Engineer: The target is a CENP-V/GFA domain-containing protein from Pseudomonadota, possibly just one domain of it.

Target sequence: MGGAALMPMTAILHGSCHCGRLRIAFDTGVALADFAPRACDCAFCRKHGAAYISDPAGRLTVIADEGALKRYRQGSHTADFLICGECGVLVAVTFEDDGRRFGAVNAGCLDEASVFAAAVNASPQSLTAEQKVLRWRQLWIPDVVFEFSPR

Starting minibinder: HYTRRDYWRYDYYGGRALAKERGIDMDRFLEVMDEVRDILDRRFGNEPVEEVVEEVERRLREAFQ

In silico complex, binder last:
Amino acid sequence: MGGAALMPMTAILHGSCHCGRLRIAFDTGVALADFAPRACDCAFCRKHGAAYISDPAGRLTVIADEGALKRYRQGSHTADFLICGECGVLVAVTFEDDGRRFGAVNAGCLDEASVFAAAVNASPQSLTAEQKVLRWRQLWIPDVVFEFSPR
Amino acid sequence: HYTRRDYWRYDYYGGRALAKERGIDMDRFLEVMDEVRDILDRRFGNEPVEEVVEEVERRLREAFQ
């Protein structure tokens, strides 16, 4: 089956940090009730209460006012946590490989969060570095774009 | 006219539905979709789109028969 009639229905989910200076737009074709956020059990993610959703066929746009985006990287791996520099809310995590940026969204930051399925526990810290990279490339959003705007 | 991203989305969502219908293990599904992504990355825009689409569909059908 081919042609124009085959393109899937998609929607854009919107969200932000608490103060609104760091915003996200998540373009996805996954039905909202099918998202089960992955609550990462590492110490950093636990302290933020973070649980992530993603779509390997999706796109994520991160929109930041000047100075609002802070990146935090833990350990020797290349994943960056995206945090609002004003209010401290973690909105997403990203990983860059071969010029391509992958990401996952902290589900609590999305306006539609109340309709997602129950969160499930995830222990990615038990994976080797190679297994983590494979997992990220397979599960995360494969297209993350940053946009910066004046305050 | 559809982009490489549009064909990826079609193939991914279609492949996921097929894998679910056939009871394919998620790890196996993801391995297949890595191969599909490689086909699209290398050949889309370099060959007639119909040939690329046919190769992806053949690969999906073989993997999930």

Analyst: Every structure and every change in binding here is computed, not measured.

Engineer: The first design changes binder Tyr2 to Asn and Asp34 to Asn. Tyr2 rests on target Ala4, and Asp34 hydrogen-bonds to target Gln138. Before I order it, is it expected to hurt binding?

Analyst: Yes, predicted binding suffers. Asn2 has no lasting contact, and Asn34 touches Gln138 without the hydrogen bond. Binder Arg16 gains contact with target Val30, while binder Arg9 stops packing on target Ala57. Losing either the ring or the charge could be responsible.

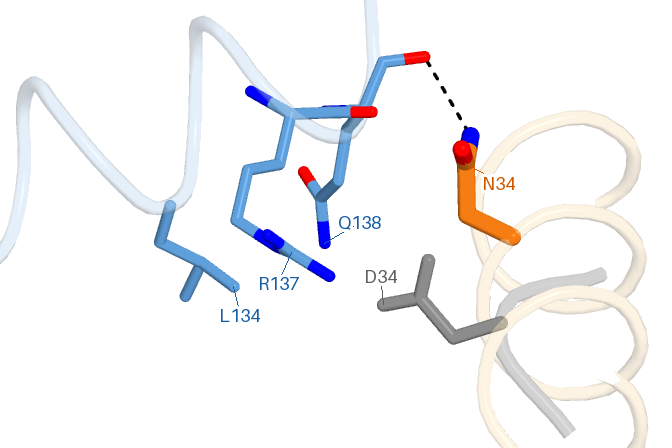
Binder Asp34 to Asn, with the old side chain gray, the new one orange, and target Leu134, Arg137 and Gln138 blue. Only one of the repeated predictions is pictured each time, with dashes for its possible hydrogen bonds; the discussion ignores those that don't recur across predictions.

Engineer: Do Tyr12 to Phe and Glu57 to Asp improve predicted binding? Tyr12 lies against target Pro56 and Ala57; Glu57 has no regular partner.

Analyst: No, the prediction is much worse, with no reliable bound arrangement. Phe keeps the ring, so the tyrosine hydroxyl may matter, but Asp57 could also be responsible.

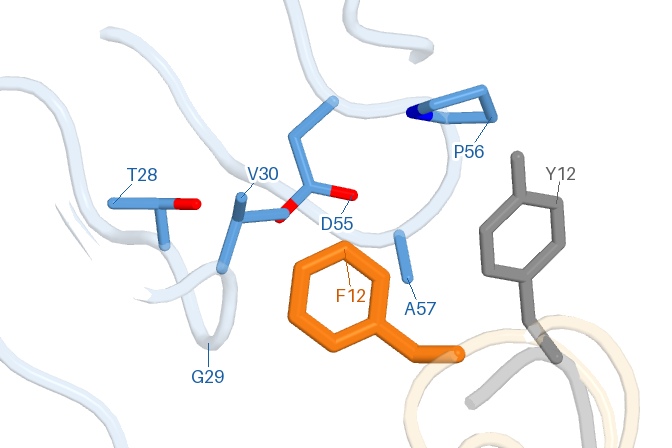
Tyr12 to Phe, overlaid on the baseline pose near target Asp55, Pro56 and Ala57.

Engineer: Classify Asp6 to Leu with Arg9 to Glu: enhancing, neutral or detrimental? Asp6 grazes target Met7. Arg9 forms a salt bridge with target Asp27, packs on target Ala57 and hydrogen-bonds to its backbone.

Analyst: Strongly detrimental in the prediction, and the binder's placement becomes uncertain. Glu9 would face Asp27 with a like charge, a plausible cause, though Leu6 may contribute.

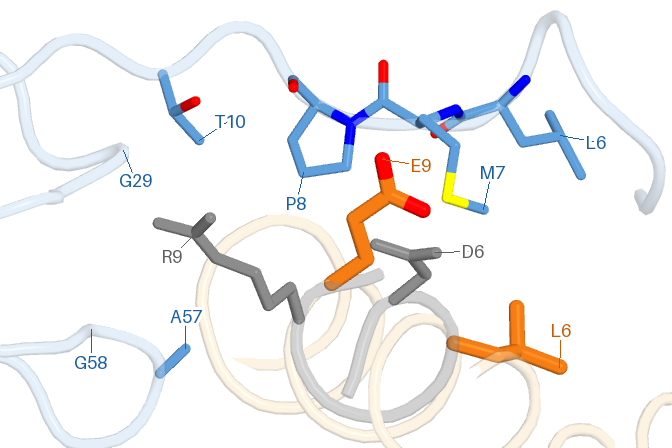
Arg9 to Glu and Asp6 to Leu, overlaid on the baseline pose near target Met7, Pro8 and Ala57.

Engineer: Characterise Lys20 to Arg. This first-helix lysine makes no sustained contact with the target.

Analyst: Very unfavourable in the prediction, with no convincing docked position. The charge is preserved, and the contacts offer no explanation.

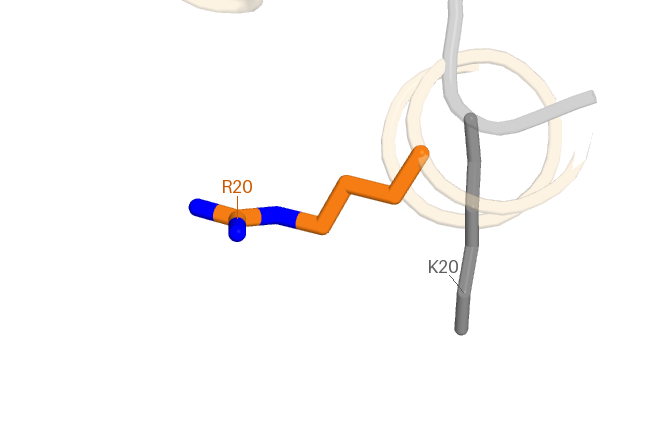
Lys20 to Arg, overlaid on the baseline pose, with no target residue close enough to draw.

Engineer: Quick question: is Lys20 to Arg with Asp25 to Ser predicted to bind better? Neither Lys20 nor Asp25, in a loop, holds on to the target.

Analyst: Yes, predicted binding goes up, and this becomes the baseline. Arg20 forms a salt bridge with the target's Asp34, and binder Glu57 hydrogen-bonds to the target's Gly2 backbone. Meanwhile, binder Arg5, Arg37 and Asp41 lose their respective links to target Arg59, Arg137 and Arg100, and binder Arg9 nears the like-charged Arg59. Arg20 fared badly alone, so Ser25 matters in this pairing. It has no steady target contact and may act through the loop's shape.

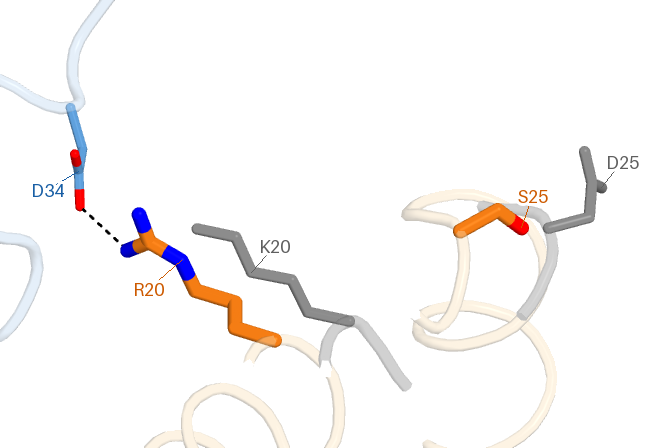
Lys20 to Arg and Asp25 to Ser, with target Asp34.

Engineer: Before I order Tyr12 to Phe with Asp41 to Glu, does it hurt? Tyr12 still covers target Pro56 and Ala57, while Asp41 is now unpartnered.

Analyst: Yes, predicted binding suffers badly, and no dependable complex emerges. Phe12 has now fared poorly with different companions, which casts suspicion on removing the hydroxyl without isolating it.

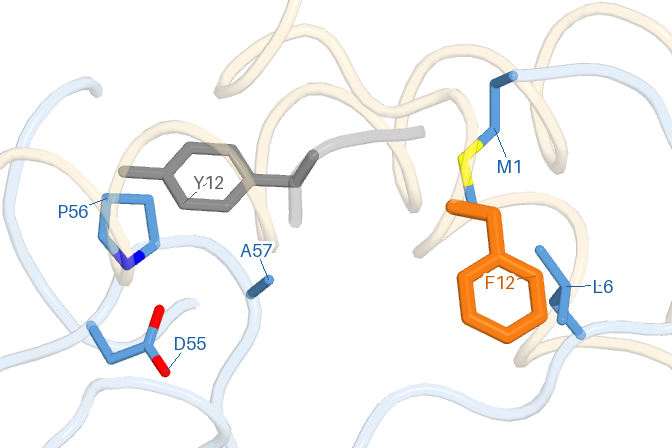
Tyr12 to Phe, overlaid on the baseline pose near target Leu6, Pro56 and Ala57.

Engineer: Is Glu55 to Arg expected to improve binding? Glu55 is in the third helix, with no persistent target contact.

Analyst: No, modelled binding is far worse, and the pose is unresolved. Interface contacts don't account for it; reversing the charge might disturb the binder's own helices.

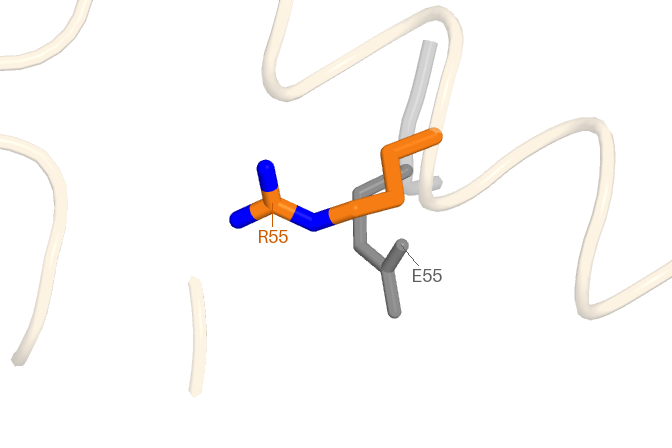
Glu55 to Arg, overlaid on the baseline pose, with no target residue within drawing range.

Engineer: How would you classify Asp11 to Phe? Asp11, in the first helix, only brushes target Met1.

Analyst: Strongly enhancing, by prediction, so Phe11 joins the baseline. It makes no stable target contact itself, but binder Tyr2 and Tyr7 now pack on target Leu6, while binder Glu57 lets go of target Gly2. Swapping a charge for a hydrophobic ring may indirectly help the target's N-terminal stretch settle against the neighbouring tyrosines.

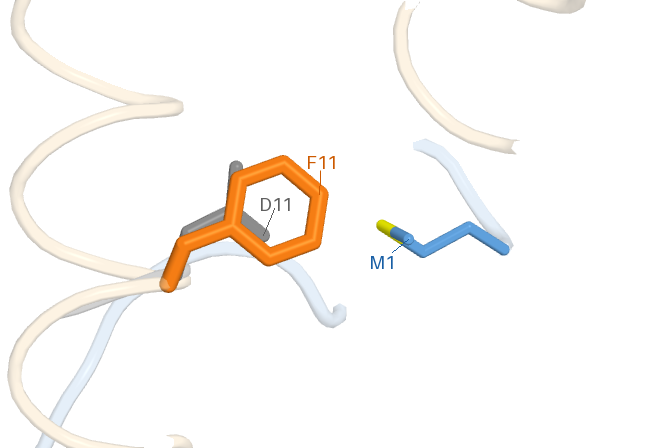
Asp11 to Phe, with target Met1.

Engineer: Characterise Tyr10 to Phe with Leu30 to Phe. Tyr10 touches target Met1 and Leu6, and Leu30 leans on target Gln138.

Analyst: Very unfavourable for computed binding. Phe10 touches target Leu6 and Met7, and Phe30 reaches target Gln138 and Leu139. However, binder Tyr2 and Tyr7 come off Leu6, and binder Asp34 loses its hydrogen bond to Gln138. Disrupting the aromatic cluster around Leu6 may be the cost, but I can't separate the replacements.

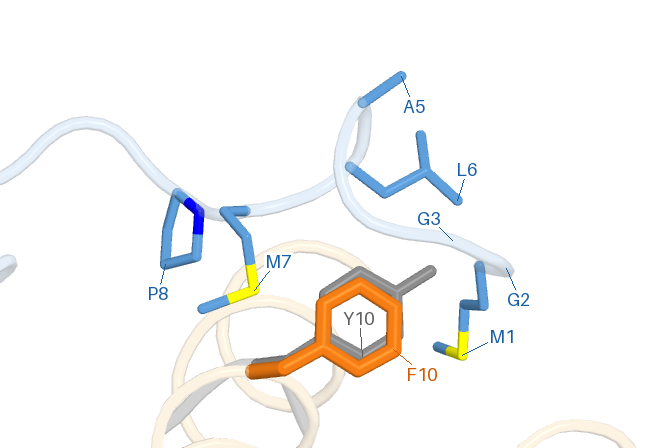
Tyr10 to Phe, with target Met1, Leu6 and Met7.

Engineer: Is Tyr12 to Asn with Tyr13 to Val expected to bind better? Tyr12 sits on target Pro56 and Ala57. Tyr13 packs among target Pro8, Gly29, Asp55 and Ala57, hydrogen-bonding to Asp55 and the Gly29 and Ala57 backbones.

Analyst: No, it is predicted to bind far worse, without a trustworthy pose. These smaller side chains probably cannot cover the same loop surface, and valine has no hydroxyl for Tyr13's polar partners.

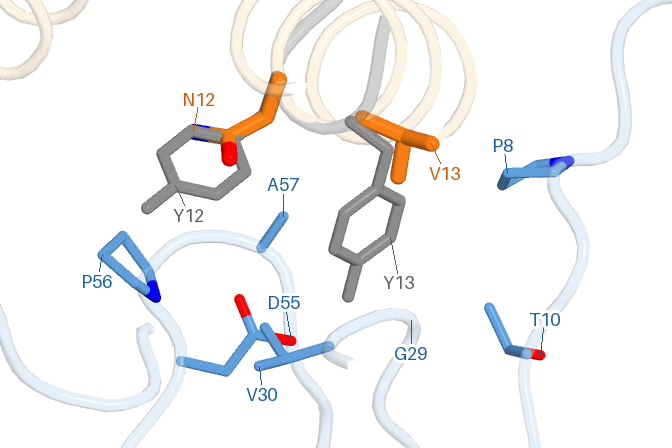
Tyr12 to Asn and Tyr13 to Val, overlaid on the baseline pose near target Gly29, Asp55, Pro56 and Ala57.

Engineer: Before I order Tyr12 to Pro, which replaces the ring over target Pro56 and Ala57, does it hurt?

Analyst: Yes, severely in the prediction, and the binder finds no clear seat. Proline removes the aromatic surface and tends to kink helices, so either lost packing or backbone distortion could explain it.

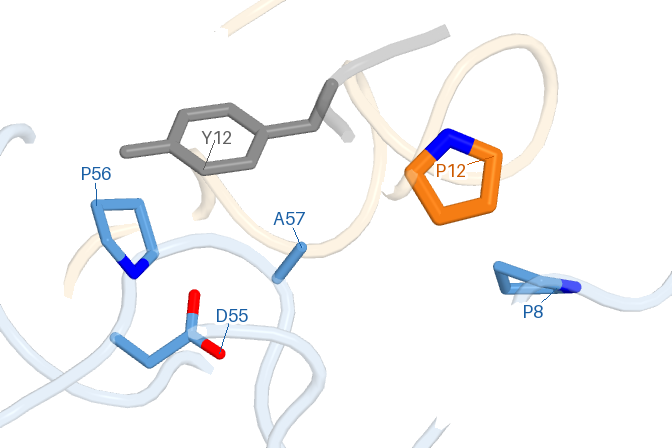
Tyr12 to Pro, overlaid on the baseline pose near target Pro56 and Ala57.

Engineer: Does Leu30 to Gln improve modelled binding? That second-helix leucine rests against target Gln138.

Analyst: No, the prediction is roughly neutral, and the baseline stays. Gln30 makes no lasting contact, and binder Asp34 loses its hydrogen bond to Gln138. Both interactions appear dispensable here.

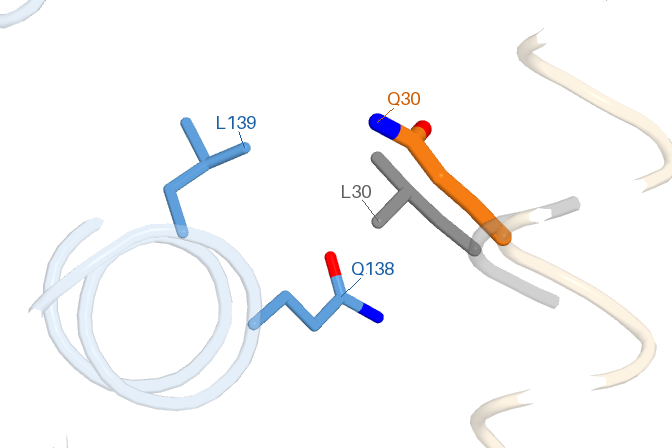
Leu30 to Gln, with target Gln138 and Leu139.

Engineer: Classify Tyr12 to Met with Tyr13 to Phe. Tyr12 covers target Pro56 and Ala57, while Tyr13 packs beside it and hydrogen-bonds to target Gly29, Asp55 and Ala57.

Analyst: Highly detrimental, as modelled, with no well-defined complex. Both side chains remain bulky and hydrophobic but lack hydroxyls. That suggests bulk alone is insufficient for this pair, though their individual shares are unknown.

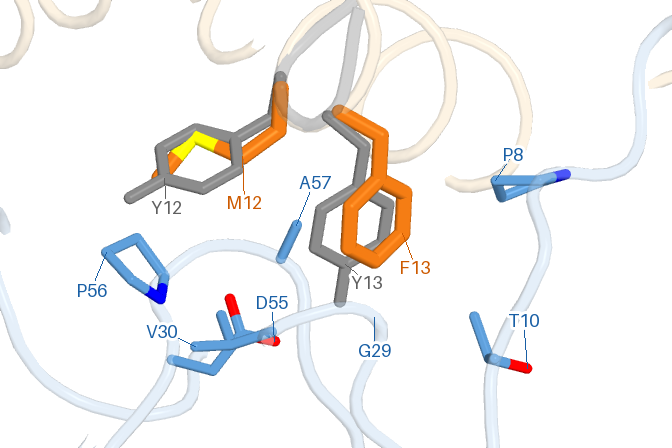
Tyr12 to Met and Tyr13 to Phe, overlaid on the baseline pose near target Gly29, Asp55, Pro56 and Ala57.

Engineer: Characterise Pro48 to Asn, at a loop position with no steady target partner.

Analyst: Neutral: predicted binding is essentially unaltered, so Pro48 stays. Asn48 doesn't engage the target either, and since both residues suit turns, the loop probably accommodates either.

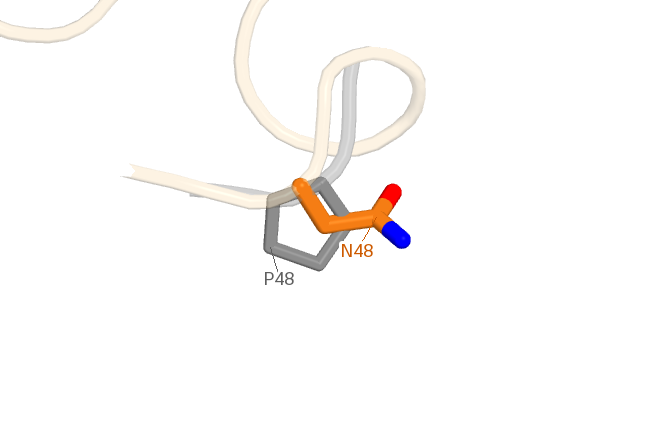
Pro48 to Asn, with no target residue near enough to show.

Engineer: Quick question: is Arg37 to Phe predicted to bind better? Arg37, in the second helix, only skims target Pro56, Arg137 and Gln138.

Analyst: No, it is expected to bind much worse. Phe37 packs on target Arg137, and binder Asp34 loses its bond to Gln138. That bond also disappears with Gln30 at no evident cost, so it is a poor explanation. Arginine's charge or flexible reach may matter more than its light contacts suggest.

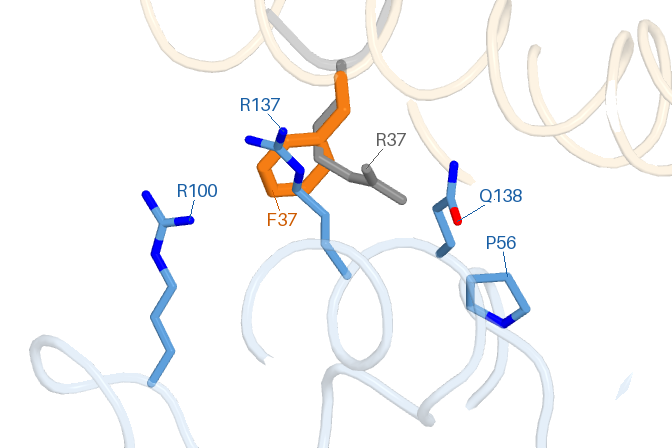
Arg37 to Phe, with target Pro56, Arg100, Arg137 and Gln138.

Engineer: Before I order Arg9 to Ile, does it hurt? Arg9 pairs with target Asp27 and holds target Ala57 through packing and a backbone hydrogen bond.

Analyst: Yes, predicted binding drops sharply. Ile9 packs on target Pro8 instead, and binder Tyr13 loses its bond to the Ala57 backbone. Binder Arg37 bonds to the target's Arg137 backbone but approaches the like-charged Arg100. This lone replacement suggests that position 9 needs arginine's long, positive, hydrogen-bonding side chain, consistent with the Glu9 design.

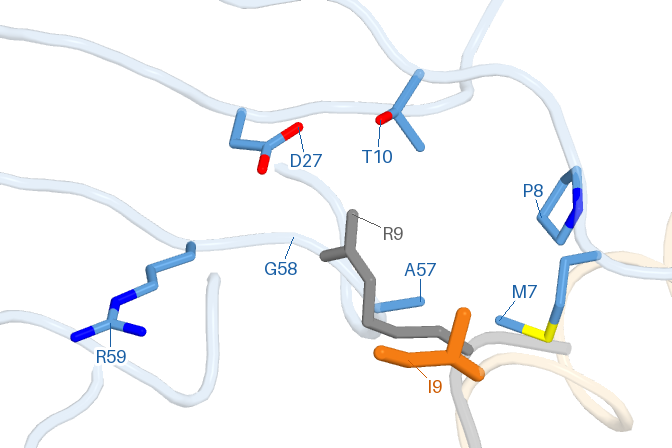
Arg9 to Ile, with target Pro8, Asp27 and Ala57.

Engineer: Do Arg5 to Tyr and Leu30 to Gln improve predicted binding? Arg5 now packs and forms a salt bridge with target Asp143; Leu30 touches target Gln138.

Analyst: No, they are computed to be roughly neutral, and neither is kept. Tyr5 hydrogen-bonds to the target's Ala57 and Gly58 backbones and packs on its Ala57, Arg59, Pro142 and Asp143. Binder Asp6 gains a salt bridge to Arg59. Gln30 hardly reaches Gln138, and binder Asp34 again loses its bond there. Since Gln30 alone is neutral, the new contacts probably just offset Arg5's lost salt bridge.

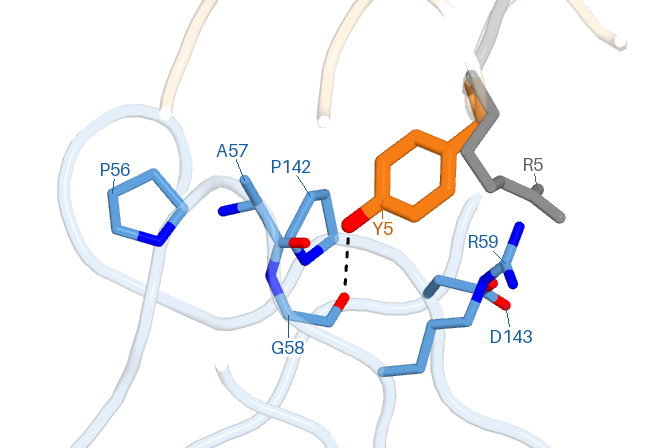
Arg5 to Tyr, with target Ala57, Gly58, Arg59, Pro142 and Asp143.

Engineer: Classify Arg20 to Tyr with Arg37 to Ala. Arg20 pairs with the target's Asp34, and Arg37 lightly touches target Pro56, Arg137 and Gln138.

Analyst: Strongly detrimental to predicted affinity. Neither new residue keeps a target contact. Losing Arg20's salt bridge is a plausible cause, but so is removing Arg37, given how Phe37 fares.

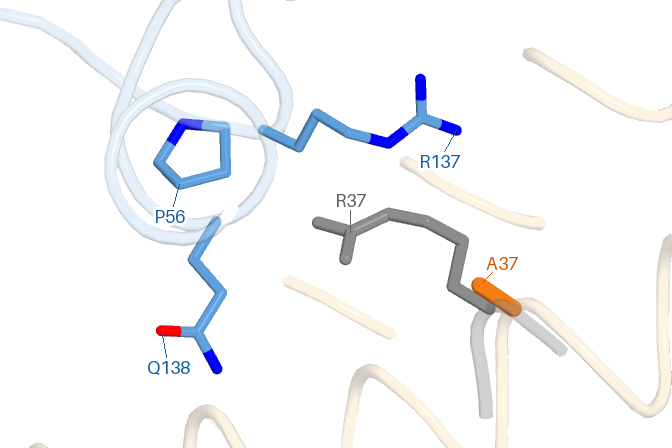
Arg37 to Ala, with target Pro56, Arg137 and Gln138.

Engineer: Characterise Tyr7 to Met with Arg9 to Leu. Tyr7 packs on target Leu6, and Arg9 links target Asp27 and Ala57.

Analyst: Very unfavourable in the prediction, leaving the binding mode uncertain. Like isoleucine, leucine cannot supply Arg9's salt bridge or side-chain hydrogen bond. That may be explanation enough, so Met7's effect is unclear.

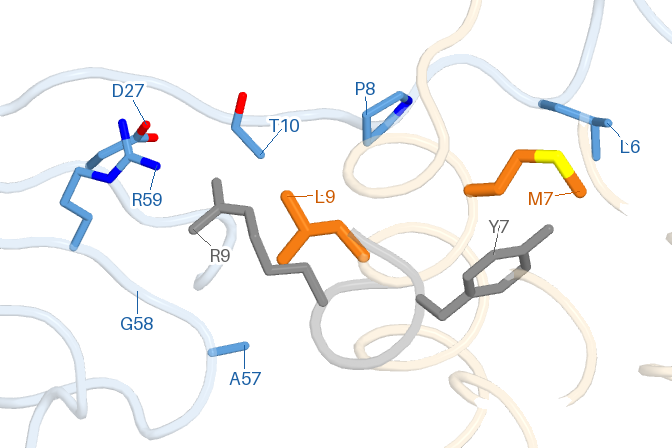
Tyr7 to Met and Arg9 to Leu, overlaid on the baseline pose near target Leu6, Asp27 and Ala57.

Engineer: Which design is best overall?

Analyst: The one carrying Asp11 to Phe, Lys20 to Arg and Asp25 to Ser. It is predicted to bind far better than the start, with a confidently modelled interface.

Its sequence: HYTRRDYWRYFYYGGRALARERGISMDRFLEVMDEVRDILDRRFGNEPVEEVVEEVERRLREAFQ

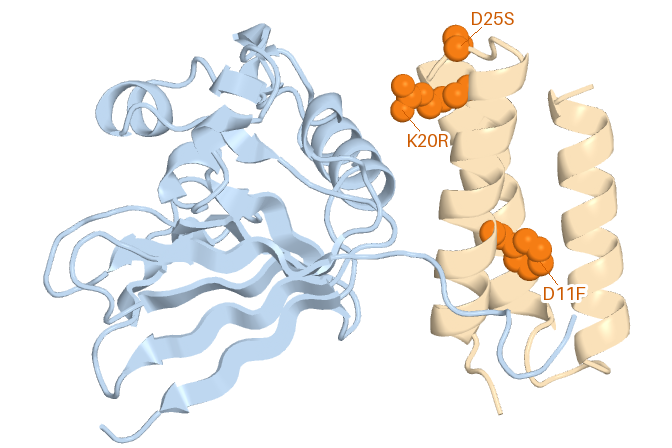
The final complex, with the target pale blue, the binder pale orange and the changed side chains as orange spheres.

Engineer: What does this target want from a binder?

Analyst: The predictions favor a first helix that combines aromatic rings with arginines. Binder Trp8, Tyr12 and Tyr13 cover the target's Asp55 to Ala57 loop, with Tyr13 also reaching target Gly29. Binder Arg9 pairs with target Asp27, and Arg16 and Arg20 with the target's Asp34. Binder Tyr2, Tyr7 and Tyr10 gather around target Leu6, apparently helped by a hydrophobic ring at position 11.

They favor keeping Ser25 alongside Arg20, and retaining binder Arg37 and Glu55 despite their having little or no target contact. There is latitude for Gln30, Asn48 and, alongside Gln30, Tyr5. They argue against hydrophobic or acidic residues at position 9, proline at 12, and removing the hydroxyls at 12 and 13, although that last caution rests on paired replacements.